# Side-chain swaps in a minibinder for a THUMP domain

The binder covers the exposed face of a helix, the edge of a neighbouring strand and nearby loops on the THUMP domain of a probable tRNA sulfurtransferase from Clostridium perfringens. This surface mixes hydrophobic and charged side chains.

Target sequence: DGVIERVKKVFGVKELCLVTQVTGDFDSIKEEGLKKIKESKAKSFKVETNRANKKFPMNSMEVSRAVGGYILSELGDEIEVDIHNPECKLYVEIRGNAYVFTDK

Starting minibinder, 80 residues: NDEGELLEIELGELLYEYPMPKAARRQLKSLLEKMKRGEMSRRERRREILRFLRQLEADPNADPDLKEKVREMVRKFLAQ

Nothing here is measured in the lab: all structures and effects on binding are a model's predictions. Each mutant makes one swap in the running best, initially the starting design, and is compared with it.

## E17F

Q: Binder Glu17, in helix 1, rests against target Arg65. What happens when it becomes phenylalanine?

A: The mutant ranks far lower and has no reliable docked pose. A neutral ring probably cannot replace a negative charge beside the arginine.

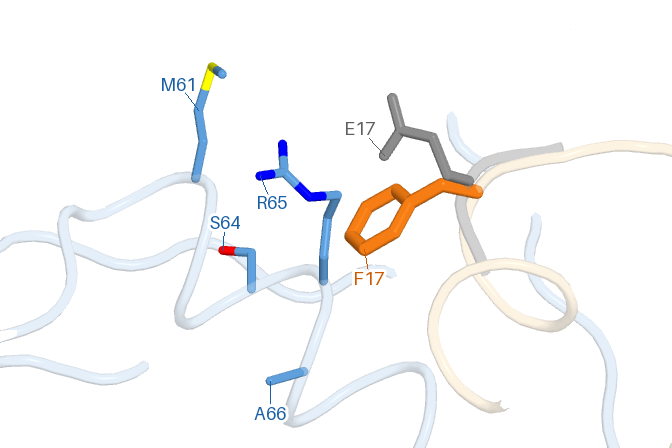
E17F near target Arg65 and Ala66, with the old side chain gray, the new one orange and target residues blue. Each close-up shows one of several predicted models, with close polar atoms joined by dashes; the text follows the consensus of the predictions, so the two can differ.

## Y16R

Q: Binder Tyr16, in helix 1, contacts target Phe45, Arg65, Gly68, Leu72 and Val81, and hydrogen-bonds to the backbone of Val47. How does arginine compare?

A: It gives a much poorer predicted binder, with uncertain placement. The swap likely puts a positive charge into a largely hydrophobic site, close to the target's own Arg65.

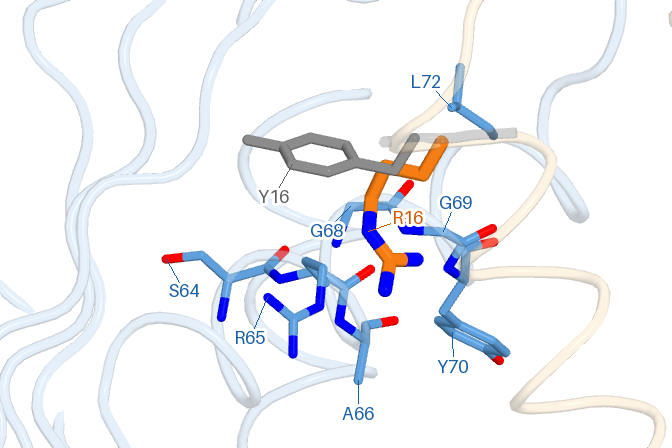
Y16R with target Arg65, Gly68 and Leu72.

## L32E

Q: Binder Leu32, in helix 2, only grazes target Ser73. What does glutamate do here?

A: The mutant is inferior by the score, and its binding mode is unresolved. So slight a contact explains little; leucine may help hold the binder's helices together.

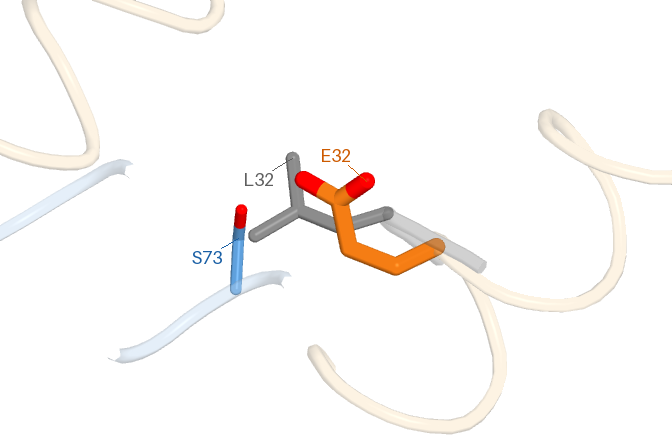
L32E beside target Ser73.

## E13D

Q: Binder Glu13, in helix 1, lies against target Arg65 and Ala66. What follows from shortening it to aspartate?

A: The design ranks lower and cannot be placed with confidence. Since the charge is unchanged, the likely cost is shorter reach or aspartate's weaker preference for helices.

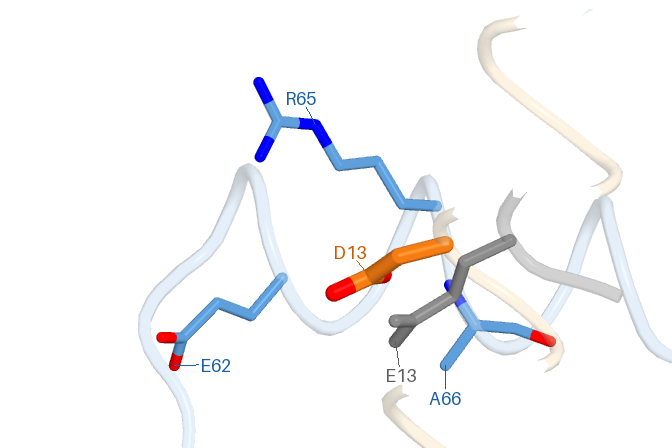
E13D with target Glu62, Arg65 and Ala66.

## Y16L

Q: The binder's Tyr16 ring meets hydrophobic target residues such as Leu72 and Val81. How does leucine fare among them?

A: This mutant is far inferior by the score, with no dependable pose. Hydrophobicity alone seems insufficient, as leucine is shorter and its side chain cannot hydrogen-bond to target Val47.

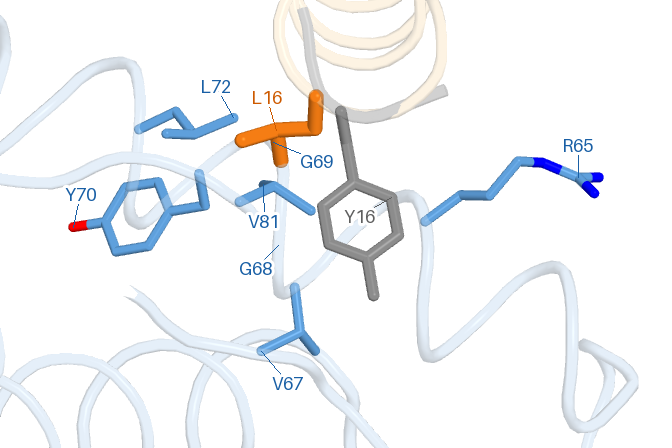
Y16L with target Gly68, Leu72 and Val81.

## Y16F

Q: Phenylalanine keeps the ring of binder Tyr16, which touches target Phe45 and Leu72, and omits the hydroxyl. What is the effect?

A: The ranking falls sharply, and the modelled complex is unreliable. This swap isolates the hydroxyl, suggesting that the hydrogen bond to the target's Val47 backbone is central to the interface.

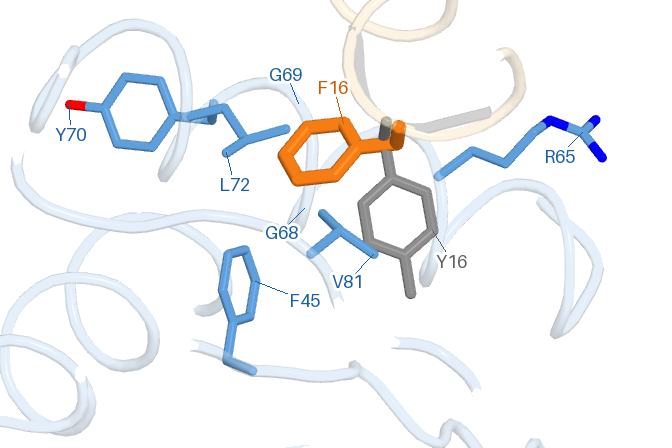
Y16F with target Phe45, Leu72 and Val81.

## K36H

Q: Binder Lys36, in helix 2, lies against target Glu74, forms a salt bridge with it and hydrogen-bonds to the backbone of Ser73. Where does histidine rank?

A: About level, so the starting design remains the running best. His36 touches target Tyr70 and hydrogen-bonds to Glu74. Elsewhere, binder Arg25 gains a salt bridge to target Glu80, and binder Leu32 settles against target Ser73. These gains may roughly offset the lost lysine contacts.

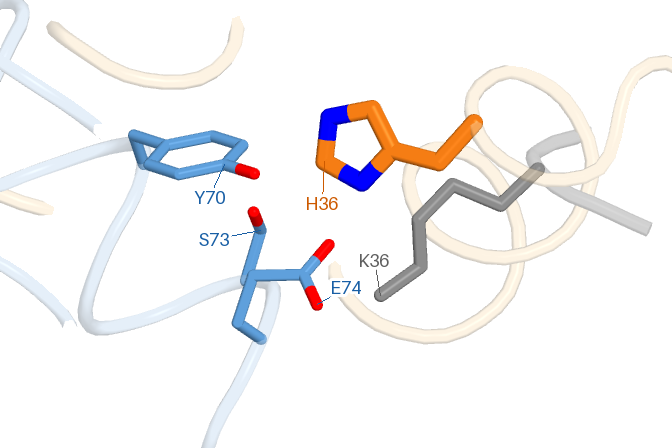
K36H with target Tyr70, Ser73 and Glu74.

## Y16W

Q: Binder Tyr16 sits against target Gly68 and reaches the Val47 backbone. What if it becomes tryptophan?

A: Predicted binding is much poorer, and no trustworthy pose emerges. The larger ring system probably fits badly, and its NH is positioned differently from tyrosine's hydroxyl.

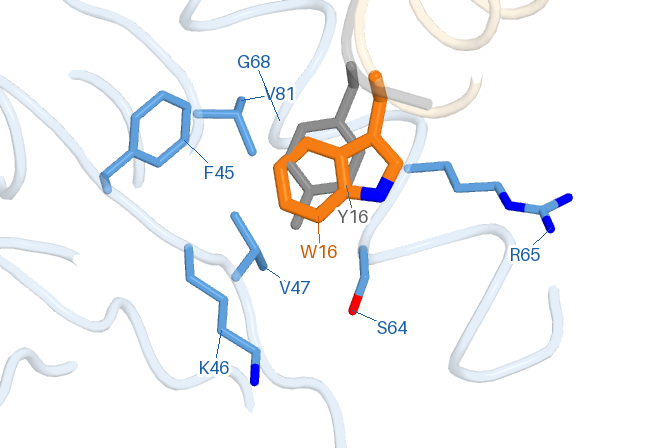
Y16W with target Phe45, Val47, Gly68 and Val81.

## G12R

Q: Binder Gly12, in helix 1, makes only glancing contact with target Gly69. How does arginine do in its place?

A: The mutant ranks lower, with its position on the target in doubt. Facing glycines let helices approach closely, so there may be little room for a side chain.

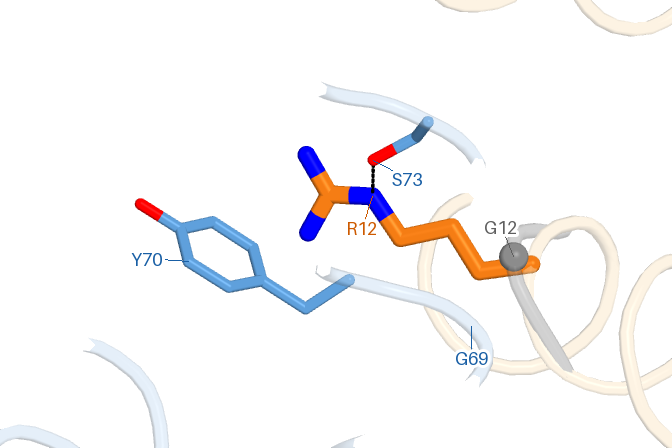
G12R with target Gly69, Tyr70 and Ser73.

## Y16V

Q: Binder Tyr16 spans target Arg65, Leu72 and Val81. What comes of substituting valine?

A: The result is far inferior by the score and lacks a convincing pose. Valine is presumably too short to fill the site and offers no hydroxyl.

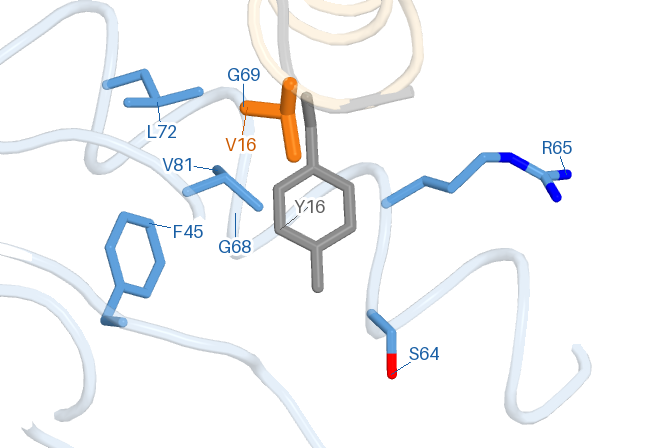
Y16V with target Arg65, Leu72 and Val81.

## Y16I

Q: How does isoleucine compare with binder Tyr16, which touches target Leu72 and bonds to the Val47 backbone?

A: It ranks far lower, and the docking is again uncertain. One more carbon than valine apparently makes up for neither the ring nor the hydrogen bond.

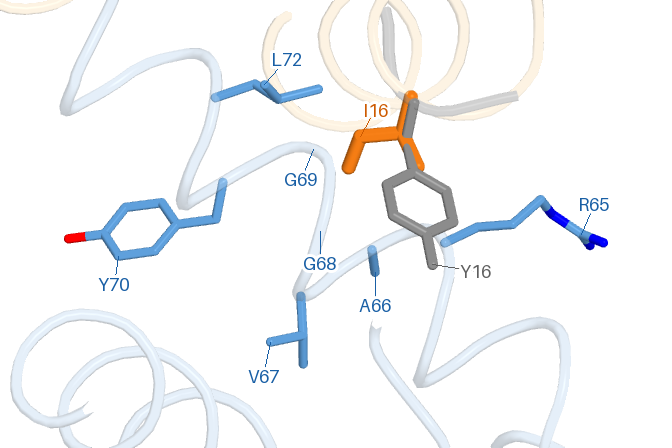
Y16I with target Arg65, Gly68 and Leu72.

## K36Y

Q: Binder Lys36 pairs with target Glu74 and bonds to the Ser73 backbone. What happens with tyrosine there?

A: The mutant is a far better predicted binder and becomes the running best, so K36Y is carried forward. Tyr36 gives up the lysine's contacts and lies against target Tyr70. Binder Arg25 gains packing and a salt bridge with target Glu80, binder Tyr16 trades target Phe45 for Ile83, and binder Lys29 loses its salt bridge to target Asp77. Histidine also reaches target Tyr70 without raising the rank, so the benefit may come from a better fit of the larger aromatic side chain.

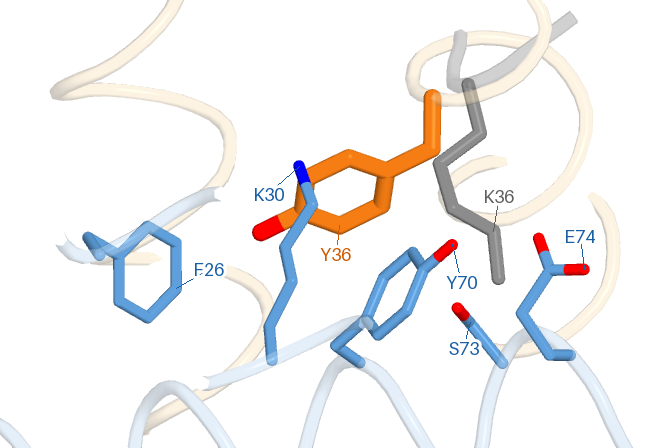
K36Y with target Lys30, Tyr70 and Glu74.

## R25Y

Q: Binder Arg25, in helix 2, now lies along target Glu80 and forms a salt bridge with it. How does tyrosine fare here?

A: It ranks far below the running best, without a reliable pose. Losing the positive charge opposite an acidic target loop is the likely cause.

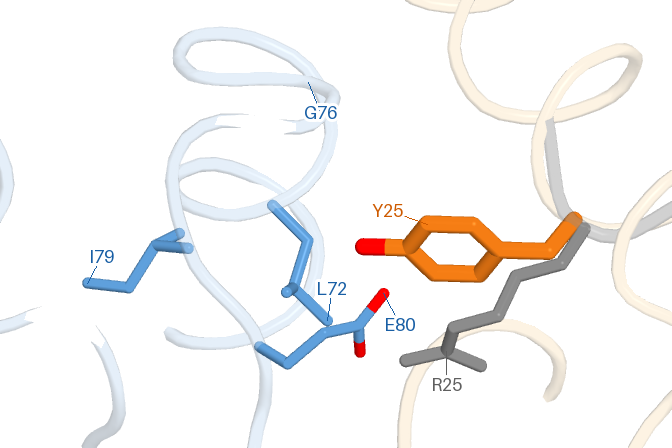
R25Y with target Ile79 and Glu80.

## G12L

Q: In the running best, binder Gly12 just brushes target Arg65 and Gly69. What does leucine change?

A: The design is far inferior by the score, and its placement is unclear. As with arginine, added bulk plausibly pushes the binder and target helices apart.

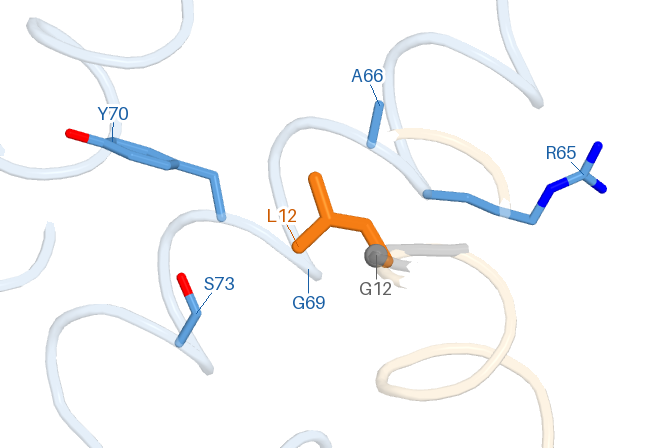
G12L with target Arg65, Ala66 and Gly69.

## L15I

Q: Binder Leu15, in helix 1, presses against target Leu72. How does its isomer isoleucine compare?

A: It makes a much poorer predicted binder, with no well-defined complex. Both residues are hydrophobic, so shape probably matters: branching next to the backbone may spoil the fit or strain the helix.

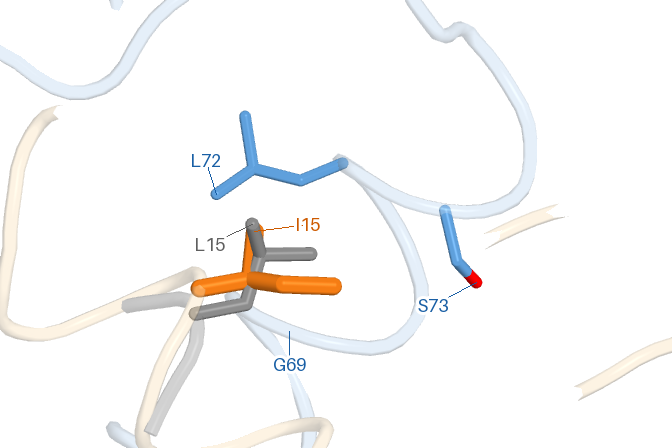
L15I with target Gly69, Leu72 and Ser73.

## E33R

Q: Binder Glu33, in helix 2, skims target Ser73 and Glu74. What does reversing its charge with arginine do?

A: The mutant is far superior by the score, and E33R joins K36Y in the running best. Arg33 rests against target Ser73, as binder Lys29 now does too. Arg33 shows no salt bridge, so the gain may reflect closer packing and relief of repulsion from target Glu74.

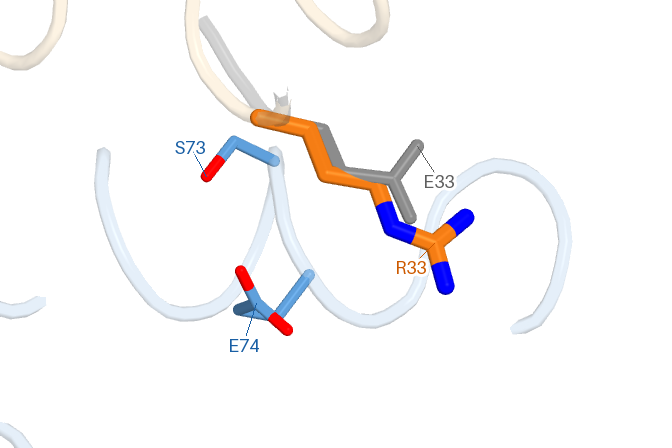
E33R with target Ser73 and Glu74.

## Y36R

Q: Binder Tyr36 now contacts target Lys30 and Tyr70. Where does arginine at this position rank?

A: Lower, so tyrosine stays. Arg36 still touches target Tyr70, hydrogen-bonds to Ser73 and forms a salt bridge with Glu74. However, binder Ile9 loses contact with target Ala66, binder Arg25 loses its packing against target Glu80, and binder Lys29 loses a hydrogen bond to the target's Ile79 backbone. The ring seems to seat the whole binder better than the added polar contacts do.

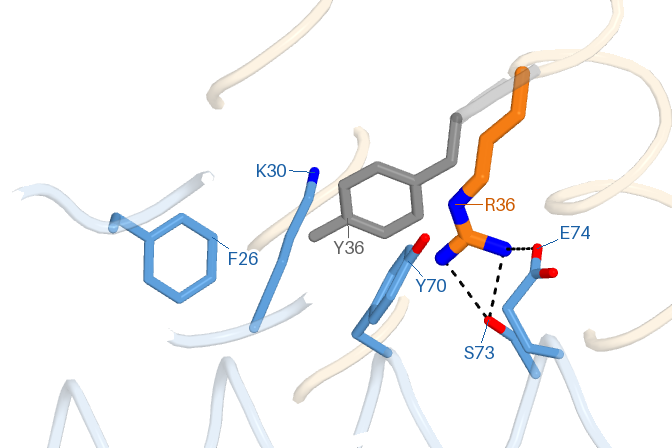
Y36R with target Lys30, Tyr70, Ser73 and Glu74.

## K36Y+E33R

The best design overall carries K36Y+E33R. It ranks far higher than the start, and its interface is predicted with confidence.

Final sequence: NDEGELLEIELGELLYEYPMPKAARRQLKSLLRKMYRGEMSRRERRREILRFLRQLEADPNADPDLKEKVREMVRKFLAQ

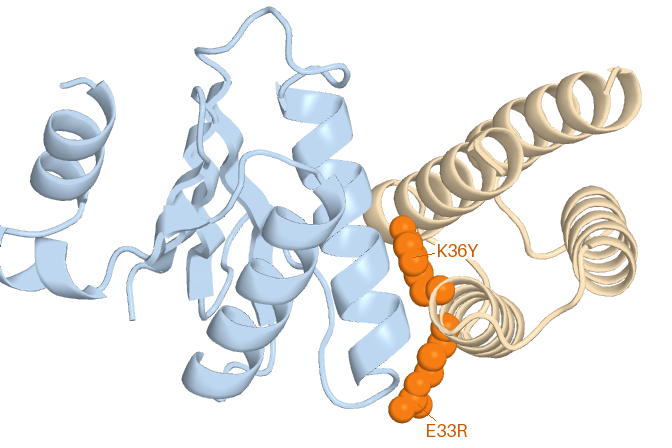
The whole final complex, with the target pale blue, the binder pale orange and the K36Y+E33R side chains as orange spheres.

## What this target wants from a binder

On binder helix 1, the predictions favor tyrosine at position 16, where it contacts target Arg65, Gly68, Leu72, Val81 and Ile83 and hydrogen-bonds to the Val47 backbone. Around it they favor glycine at 12, leucine at 15 against target Leu72, and glutamates at 13 and 17 beside target Arg65.

On helix 2, they favor positive side chains along the target's acidic stretch. In the final model, binder Arg25 and Lys29 pair with target Glu80, binder Arg26 with target Asp77, and binder Arg37 with target Glu74, though of these only position 25 is tested by a swap. Leucine at 32 and arginine at 33 suit target Ser73, and tyrosine at 36 suits target Tyr70 and Lys30.

The predictions argue against replacing binder Tyr16, adding bulk at 12, putting acids at 32 or 33, and exchanging the charges at 17 or 25 for aromatic rings. They also disfavor the conservative swaps E13D, L15I and Y16F, which suggests that reach, branching and a single hydroxyl all matter on this surface.